# Substitutions in a minibinder against shikimate kinase

The target was shikimate kinase from Acholeplasmataceae.

Target sequence: MRIYLIGMPYAGKTTIAQKLAQKLAFKAIDLDDYIEKKHKTSITDIFSKEGEKQFREYEKNALKEIITHNNIVISTGGGIVLSRENKFLMEGLIIYLDVSLENLERRKAKEEIRPLLKTKSLEELYQERRKYYYFFQTFIVDGNHSVDEVVKKIIKLLKDEDLYASANN

Starting binder: MEFLNREEGFERFDRHLDAALERLAAQGKERFTPREFLEVAREILTPEEYEAVRAEARKGPRAMRLWLRNRRARRAAQ

Structure prediction before any mutation:
Amino acid sequence: MRIYLIGMPYAGKTTIAQKLAQKLAFKAIDLDDYIEKKHKTSITDIFSKEGEKQFREYEKNALKEIITHNNIVISTGGGIVLSRENKFLMEGLIIYLDVSLENLERRKAKEEIRPLLKTKSLEELYQERRKYYYFFQTFIVDGNHSVDEVVKKIIKLLKDEDLYASANN
Amino acid sequence: MEFLNREEGFERFDRHLDAALERLAAQGKERFTPREFLEVAREILTPEEYEAVRAEARKGPRAMRLWLRNRRARRAAQ
């Protein structure tokens, strides 16, 4: 089984993916880390030296490559939905972590390490991307709660859909 | 699937998905298989839109059904 987390920057995708994977006895994969390792360069350097269009091609190729893995939780970059064909490369469940703009701004102020937002605000990105998150998703999860509460909500969804129907499988 | 990266193409596909779901509901098929959806979609979707839905169906019957069911539920709640 593969579980993809999508959502805005600062939605907590990587932290939620790590905790969820731990609870499921799955592996967590950060797709941006995967891309950086494969290309031996940072996301920041890819954008500055090769451009955003090239980075989106790397994202698409990474999505194609990771389907050889099973029992994984994948955290994705906030812009992965900008190439809408990526929806159809995500072979698994797609969970949108829905976090309010107010909480995203509060989290951004505490971290202040995302240079990818130099030309656009979180509000601008949200207005551009919200409809695509809704198009992609299999489930929406309210991410305005603690990591543990959000992970519990996701596990409940999996149980309710019989994705945990047998612990012996 | 480059058509999805243009706003008009995305919006048209978005509307056509809802039209296909409405036809299934009119046939009394609130629950449906991927095959049942694809049969209706062949009549409503453009060829390139249909190929995108076929790509989702290749993920397995559960993925496409959950996506379309939860899409309908969200739209009804709006």
């Amino acid at each position: 089984m593969r579980i993809y987390l999508i959502g805005m920057p600062y939605a907590g995708k990587t932290t939620i993916a790590q905790k969820l994977a731990q609870k499921l006895a799955f592996k967590a994969i950060d797709l941006d880390d995967y891309i950086e390792k494969k290309h031996k360069t940072s996301i920041t350097d890819i954008f500055s030296k090769e451009g955003e269009k090239q980075f989106r091609e790397y994202e698409k190729n990474a999505l194609k490559e990771i389907i050889t893995h099973n029992n994984i939780v994948i955290s994705t970059g906030g812009g992965i939905v900008l190439s809408r064909e990526n929806k159809f490369l995500m072979e698994g469940l797609i969970i949108y972590l829905d976090v309010s703009l107010e909480n995203l701004e509060r989290r951004k102020a505490k971290e202040e390490i995302r240079p990818l937002l130099k030309t656009k605000s979180l509000e601008e990105l949200y207005q551009e991307r919200r409809k695509y998150y809704y198009f992609f998703q299999t489930f929406i999860v309210d991410g305005n709660h603690s990591v543990d509460e959000v992970v519990k909500k996701i596990i409940k969804l999996l149980k309710d859909e019989d994705l945990y129907a047998s612990a012996n499988n | 699937m480059e058509f999805l990266n243009r706003e008009e193409g995305f919006e048209r596909f978005d509307r056509h998905l809802d039209a296909a779901l409405e036809r299934l509901a009119a046939q009394g098929k609130e629950r449906f298989t991927p095959r049942e959806f694809l049969e209706v979609a062949r009549e409503i979707l453009t060829p390139e839109e249909y190929e995108a839905v076929r790509a989702e169906a290749r993920k397995g019957p559960r993925a496409m059904r959950l996506w379309l069911r939860n899409r309908r539920a969200r739209r009804a709640a709006q």

All structures and outcomes here were computed, not measured in experiments.

## D14S and A26R

The first design changed two residues in binder helix 1: D14, which grazed target F135, and A26, which had no persistent target contact. It ranked higher than the start and became the incumbent, so both substitutions were carried forward.

Neither S14 nor R26 made a lasting contact with the target, which left the gain unexplained. Both substitutions made the binder's net charge more positive, but neither was tested alone.

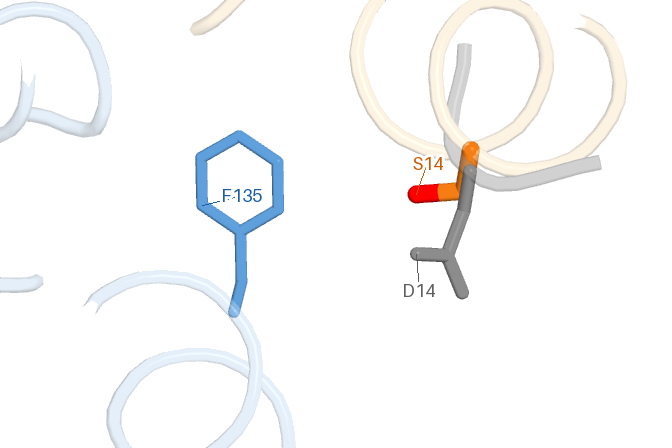
D14S beside target F135, with the old side chain in gray, the new one in orange and target residues in blue. Dashes in these pictures mark polar contacts in a single prediction; only those that persist from model to model count as bonds in the text.

## E56K

In binder helix 3, E56 formed a salt bridge with target K87 and rested against target F88. Reversing its charge was expected to reduce affinity sharply, and the incumbent stayed.

K56 still met F88, but the salt bridge was gone. Elsewhere, binder R62 and W67 lost their hydrogen bonds to the backbone of target D162 and F135, and binder R69 replaced L66 against target F139. A positive charge near K87 may have unsettled the wider interface.

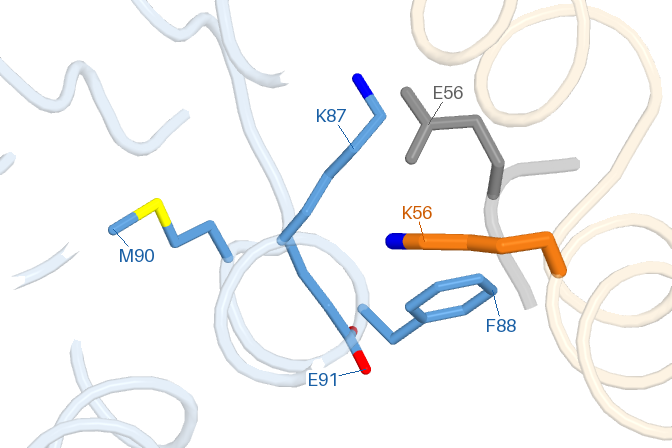
E56K with target K87, F88, M90 and E91.

## N5E

N5, in the binder's N-terminal loop, was hydrogen-bonded to target R84, including its backbone. The glutamate design ranked far lower than the incumbent and was dropped.

E5 kept those bonds and added others to target S83 and the backbone of target E85. However, it also brought a negative charge close to the E85 carboxylate, and repulsion plausibly outweighed the extra hydrogen bonding.

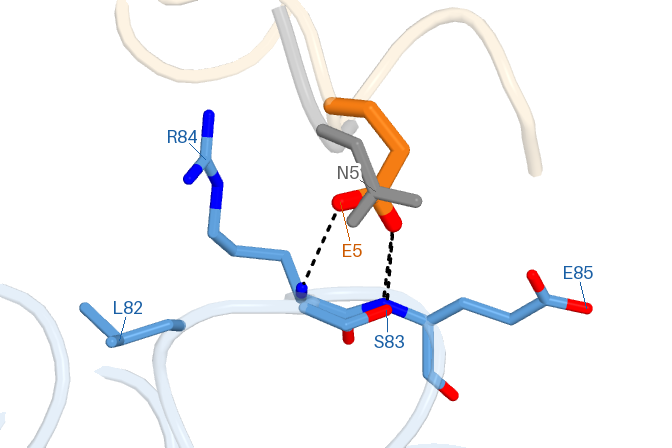
N5E with target L82, S83, R84 and E85.

## F10W and K59P

F10, in binder helix 1, nestled among target R84, K131, Y132 and F135. K59, in helix 3, hydrogen-bonded to the backbone of target K87 and M90 and lay against F88 and E91. Together, the substitutions were predicted to be very harmful, and neither was kept.

The binder could no longer be placed reliably on the target. Tryptophan may have been too bulky, or proline may have distorted the helix while removing the lysine's hydrogen bonds.

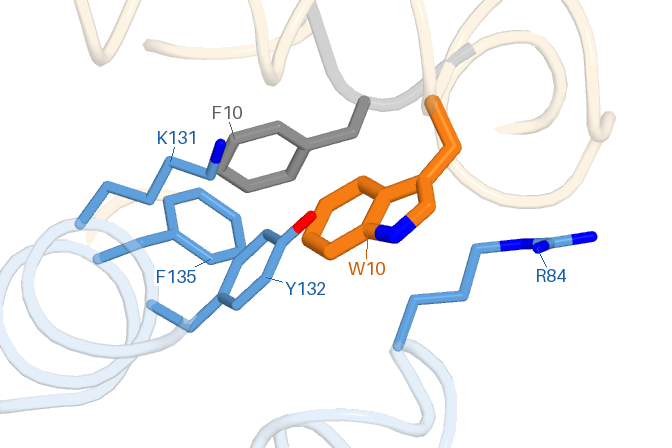
F10W among target R84, K131, Y132 and F135.

## E2R and L66I

Binder loop residue E2 only brushed target E85, while L66 in helix 4 sat against target T138 and F139. This design was predicted to bind much more weakly and was set aside.

Its binding arrangement was too uncertain to assign contacts. Isoleucine branches closer to the backbone than leucine and might have fitted poorly, but the charge reversal could equally have been responsible.

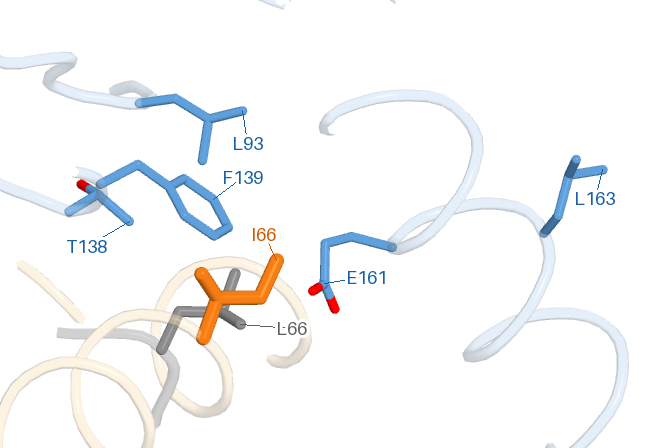
L66I with target L93, T138, F139, E161 and L163.

## L4Y and E7D

L4, in the binder's N-terminal loop, leaned on target R84 and F88 and hydrogen-bonded to R84 through its own backbone. E7, in helix 1, formed salt bridges with target R84 and K131 and a hydrogen bond with Y132. The pair of substitutions was computed to be highly unfavorable, leaving the incumbent in place.

No dependable model of the complex emerged. Aspartate may have been too short to reach the glutamate's partners, and tyrosine may have crowded the loop, but the effects were not separated.

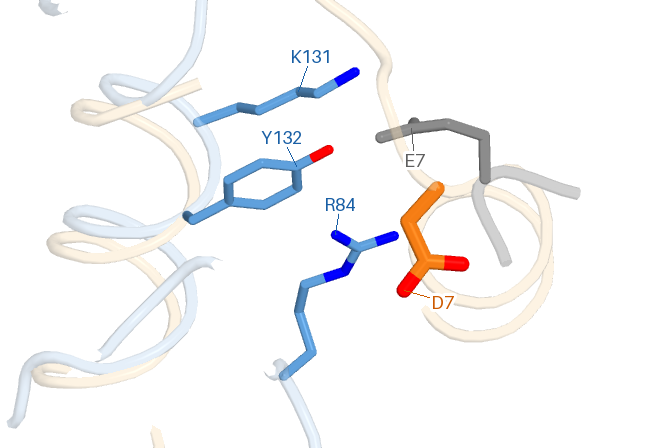
E7D overlaid on the earlier design's pose, with target R84, K131 and Y132.

## W67F and R74L

Both substitutions fell in binder helix 4. W67 lay against target K87, F88 and F135 and hydrogen-bonded to the F135 backbone, while R74 hydrogen-bonded to target Q137 and touched I140. The design ranked far below the incumbent and was discarded.

F67 kept the same packing partners but lacked the indole NH for a hydrogen bond, and L74 met target K131 and F135 instead. Binder R62 and N70 gained polar contacts, but F13 lost its packing and E56 its salt bridge. Removing either hydrogen-bond donor could have prompted this rearrangement.

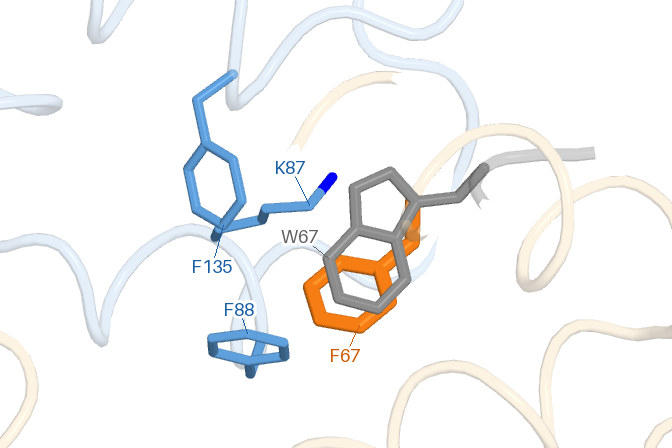
W67F with target K87, F88 and F135, the old binder overlaid on the new pose.

## E11L

E11, in binder helix 1, had only marginal contact with target K131. Leucine here was expected to reduce affinity greatly and was not adopted.

The binder's position became uncertain. The glutamate may have offered useful electrostatic attraction to K131 even without close contact, which leucine could not supply.

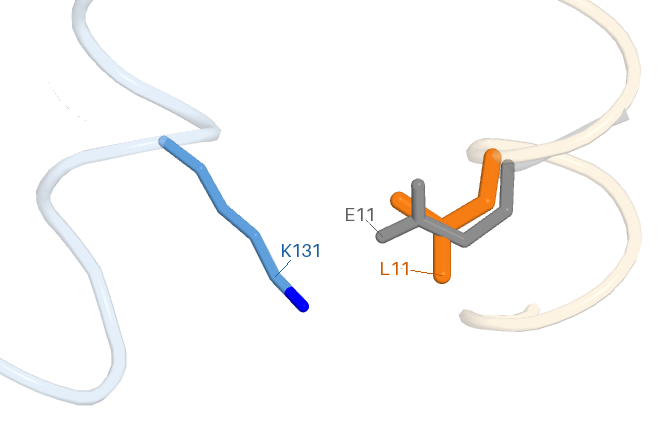
E11L overlaid on the earlier design's pose, beside target K131.

## E56V

This design put an uncharged residue in place of binder E56, the partner of target K87 and F88. It ranked much lower, so the glutamate remained.

V56 touched F88 but could not form the salt bridge, and binder L4, F13 and R62 lost contacts with target R84, F88 and D162, respectively. Since lysine and valine both preserved the F88 contact, that packing alone appeared insufficient. The glutamate's charge may have helped seat the helix.

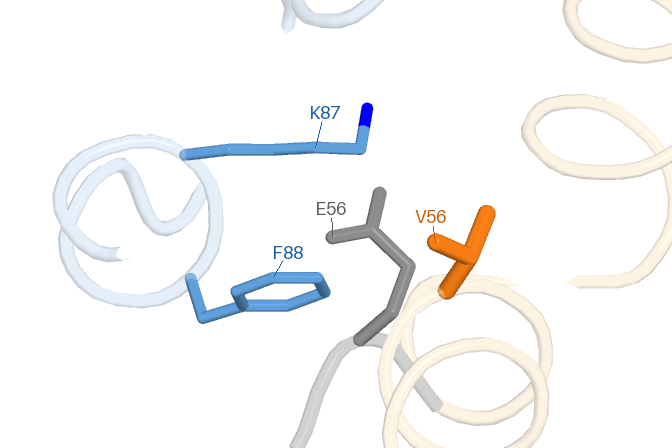
E56V with target K87 and F88.

## E2D and F10L

Two binder side chains were made smaller: E2, at the fringe of target E85, and F10, surrounded by target R84, K131, Y132 and F135. Much weaker binding was predicted, and the incumbent stood.

D2 had no persistent contact, and L10 reached only Y132 and F135. Binder E7 also lost its salt bridge to R84, and F13 came away from target F88. Leucine probably underfilled the ring's space, although E2D may have contributed.

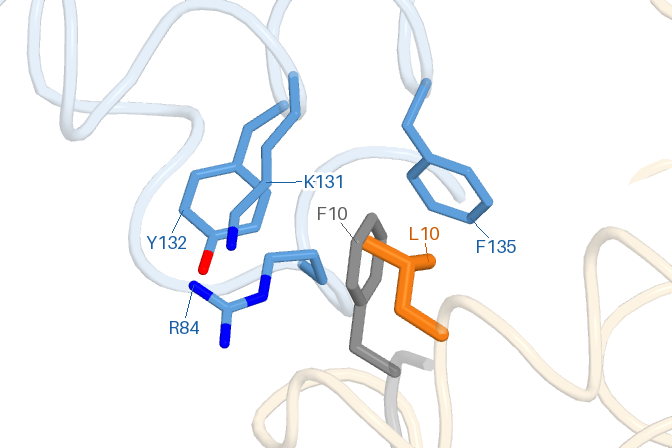
F10L among target R84, K131, Y132 and F135.

## E2K

Here binder E2, which just skimmed target E85, was changed on its own. Lysine was predicted to be strongly harmful and was rejected.

An opposite charge near E85 might have looked attractive, yet no reliable placement was found, and the old contacts did not explain why. The result suggested that position 2 could have contributed to the losses in the E2R and E2D designs.

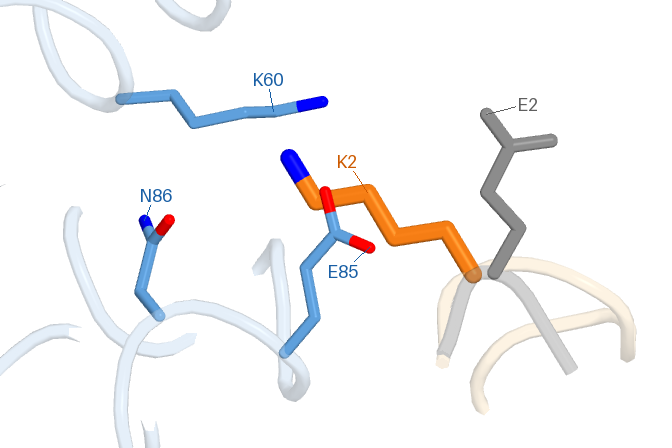
E2K overlaid on the earlier design's pose, with target K60, E85 and N86.

## N5D and M64F

Binder N5 hydrogen-bonded to target R84, whereas M64 in helix 4 had no regular partner on the target. The combination was computed to be very unfavorable and was not retained.

D5 kept the R84 bonds and added one to target S83 but, like E5, sat near the negative charge of target E85. F64 stayed off the interface, while binder F13, K59 and R62 lost contacts. Repulsion would fit both acidic substitutions at position 5, though an indirect effect of M64F remained possible.

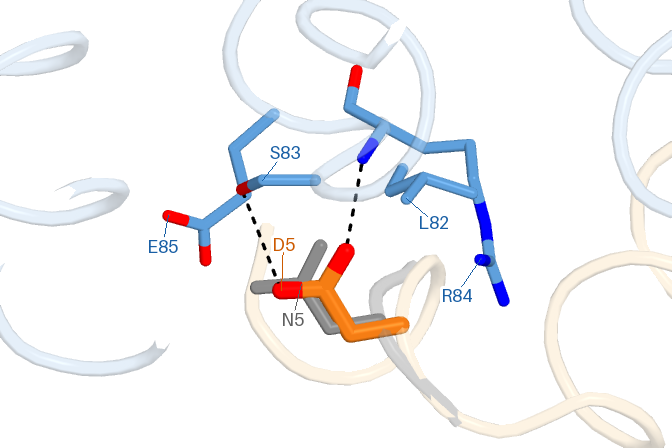
N5D with target L82, S83, R84 and E85.

## M1L

The binder's first residue, M1, rested on target F88. With leucine there, the design ranked far lower, and methionine was kept.

L1 also reached F88, but the binder docked differently. The flexible, unbranched methionine may have suited the original arrangement better.

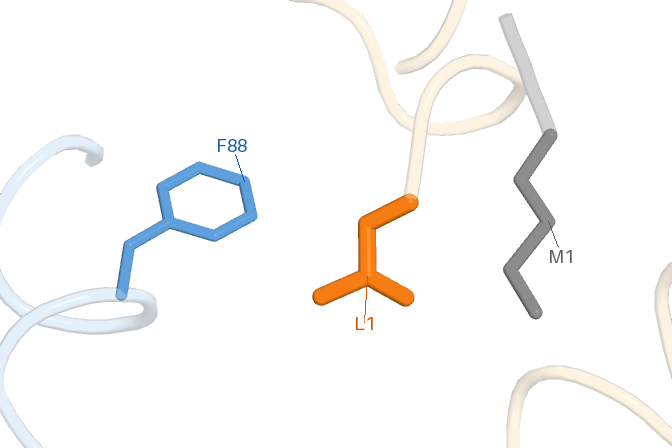
M1L beside target F88, the old binder overlaid on the new pose.

## G60N

G60, in the loop between binder helices 3 and 4, made no consistent target contact. Asparagine was expected to enhance affinity, and this design became the incumbent.

N60 lay against target E91 and hydrogen-bonded to the backbone of target G92, probably giving the loop an anchor that glycine lacked. Binder R74 gained a hydrogen bond to the backbone of target Y134 and left I140. Binder E56 lost its salt bridge to target K87, so that bridge alone was unlikely to explain the earlier results at position 56.

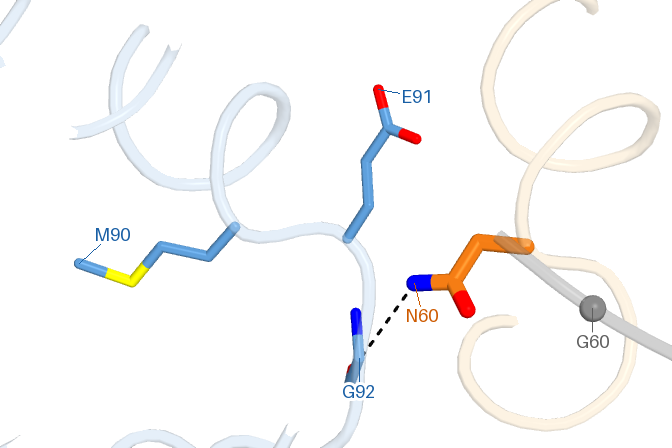
G60N with target M90, E91 and G92.

## L4M

This substitution replaced binder L4, which contacted target R84 and F88, with another hydrophobic residue. Methionine was predicted to weaken binding greatly relative to the new incumbent and was dropped.

The complex could not be modelled with confidence. Together with the L4Y design, where E7D complicated the reading, this suggested that leucine's shape mattered as well as its hydrophobicity.

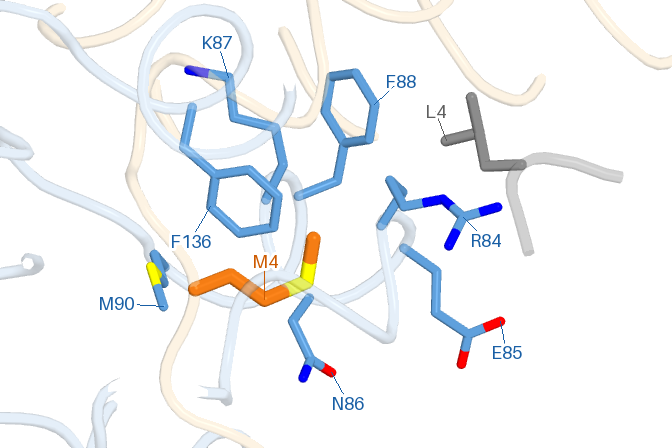
L4M overlaid on the earlier design's pose, with target residues including R84, K87 and F88.

## L66M and R71Y

In binder helix 4, L66 sat against target T138 and F139, and R71 grazed target F135. The design ranked far lower, and neither substitution was carried forward.

M66 kept the leucine's partners and also reached target E161 and L163, while Y71 made no lasting contact. Binder N60 lost its hydrogen bond to target G92. That loss may have outweighed the added packing, but it could not be assigned to either substitution.

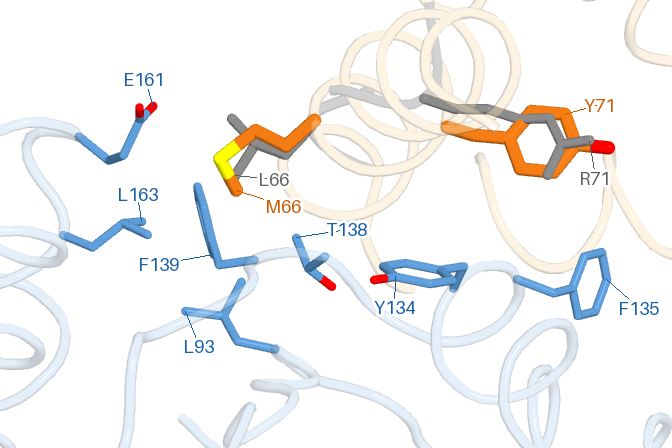
L66M and R71Y with target residues including F135, T138, F139, E161 and L163.

## D14S, A26R and G60N together

The best design overall carried these three substitutions. It ranked far higher than the start, and its interface was predicted with confidence.

Final sequence: MEFLNREEGFERFSRHLDAALERLARQGKERFTPREFLEVAREILTPEEYEAVRAEARKNPRAMRLWLRNRRARRAAQ

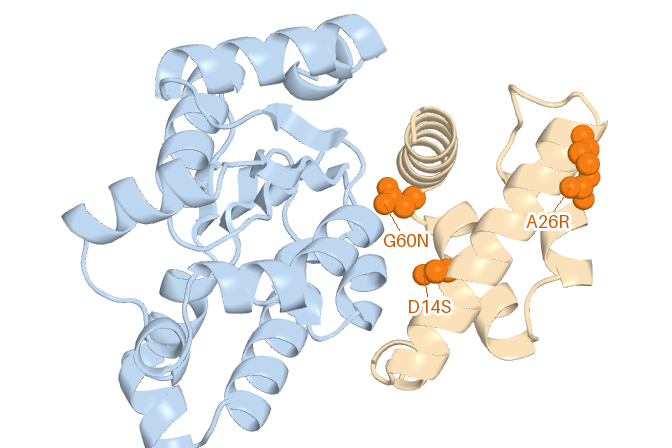
The final complex, with the target in pale blue, the binder in pale orange and side chains that differ from the start as orange spheres.

## What this target wants from a binder

The predictions favored closely fitted hydrophobic side chains around target F88 and F135, supplied by binder M1, L4, F10, F13 and W67. Even the conservative M1L and L4M were computed to be very unfavorable. Designs altering F10, W67 or L66, which covered target T138 and F139, also ranked far lower, though each carried a second substitution.

Near target R84, K87 and K131, the favored binder had glutamates at positions 7, 11 and 56. The predictions also supported keeping E2, despite its minimal contact, and a neutral asparagine at position 5 near target E85.

Hydrogen bonds to the target backbone came from binder K59, N60, R62, W67, N70 and R74, and binder R69 paired with target E161. The only single substitution predicted to be helpful, G60N, added such a backbone bond from a previously unengaged loop position. Overall, the predictions favored keeping these donors along with S14 and R26, and avoiding an acid at position 5, loss of the glutamates or reshaping of the hydrophobic contacts.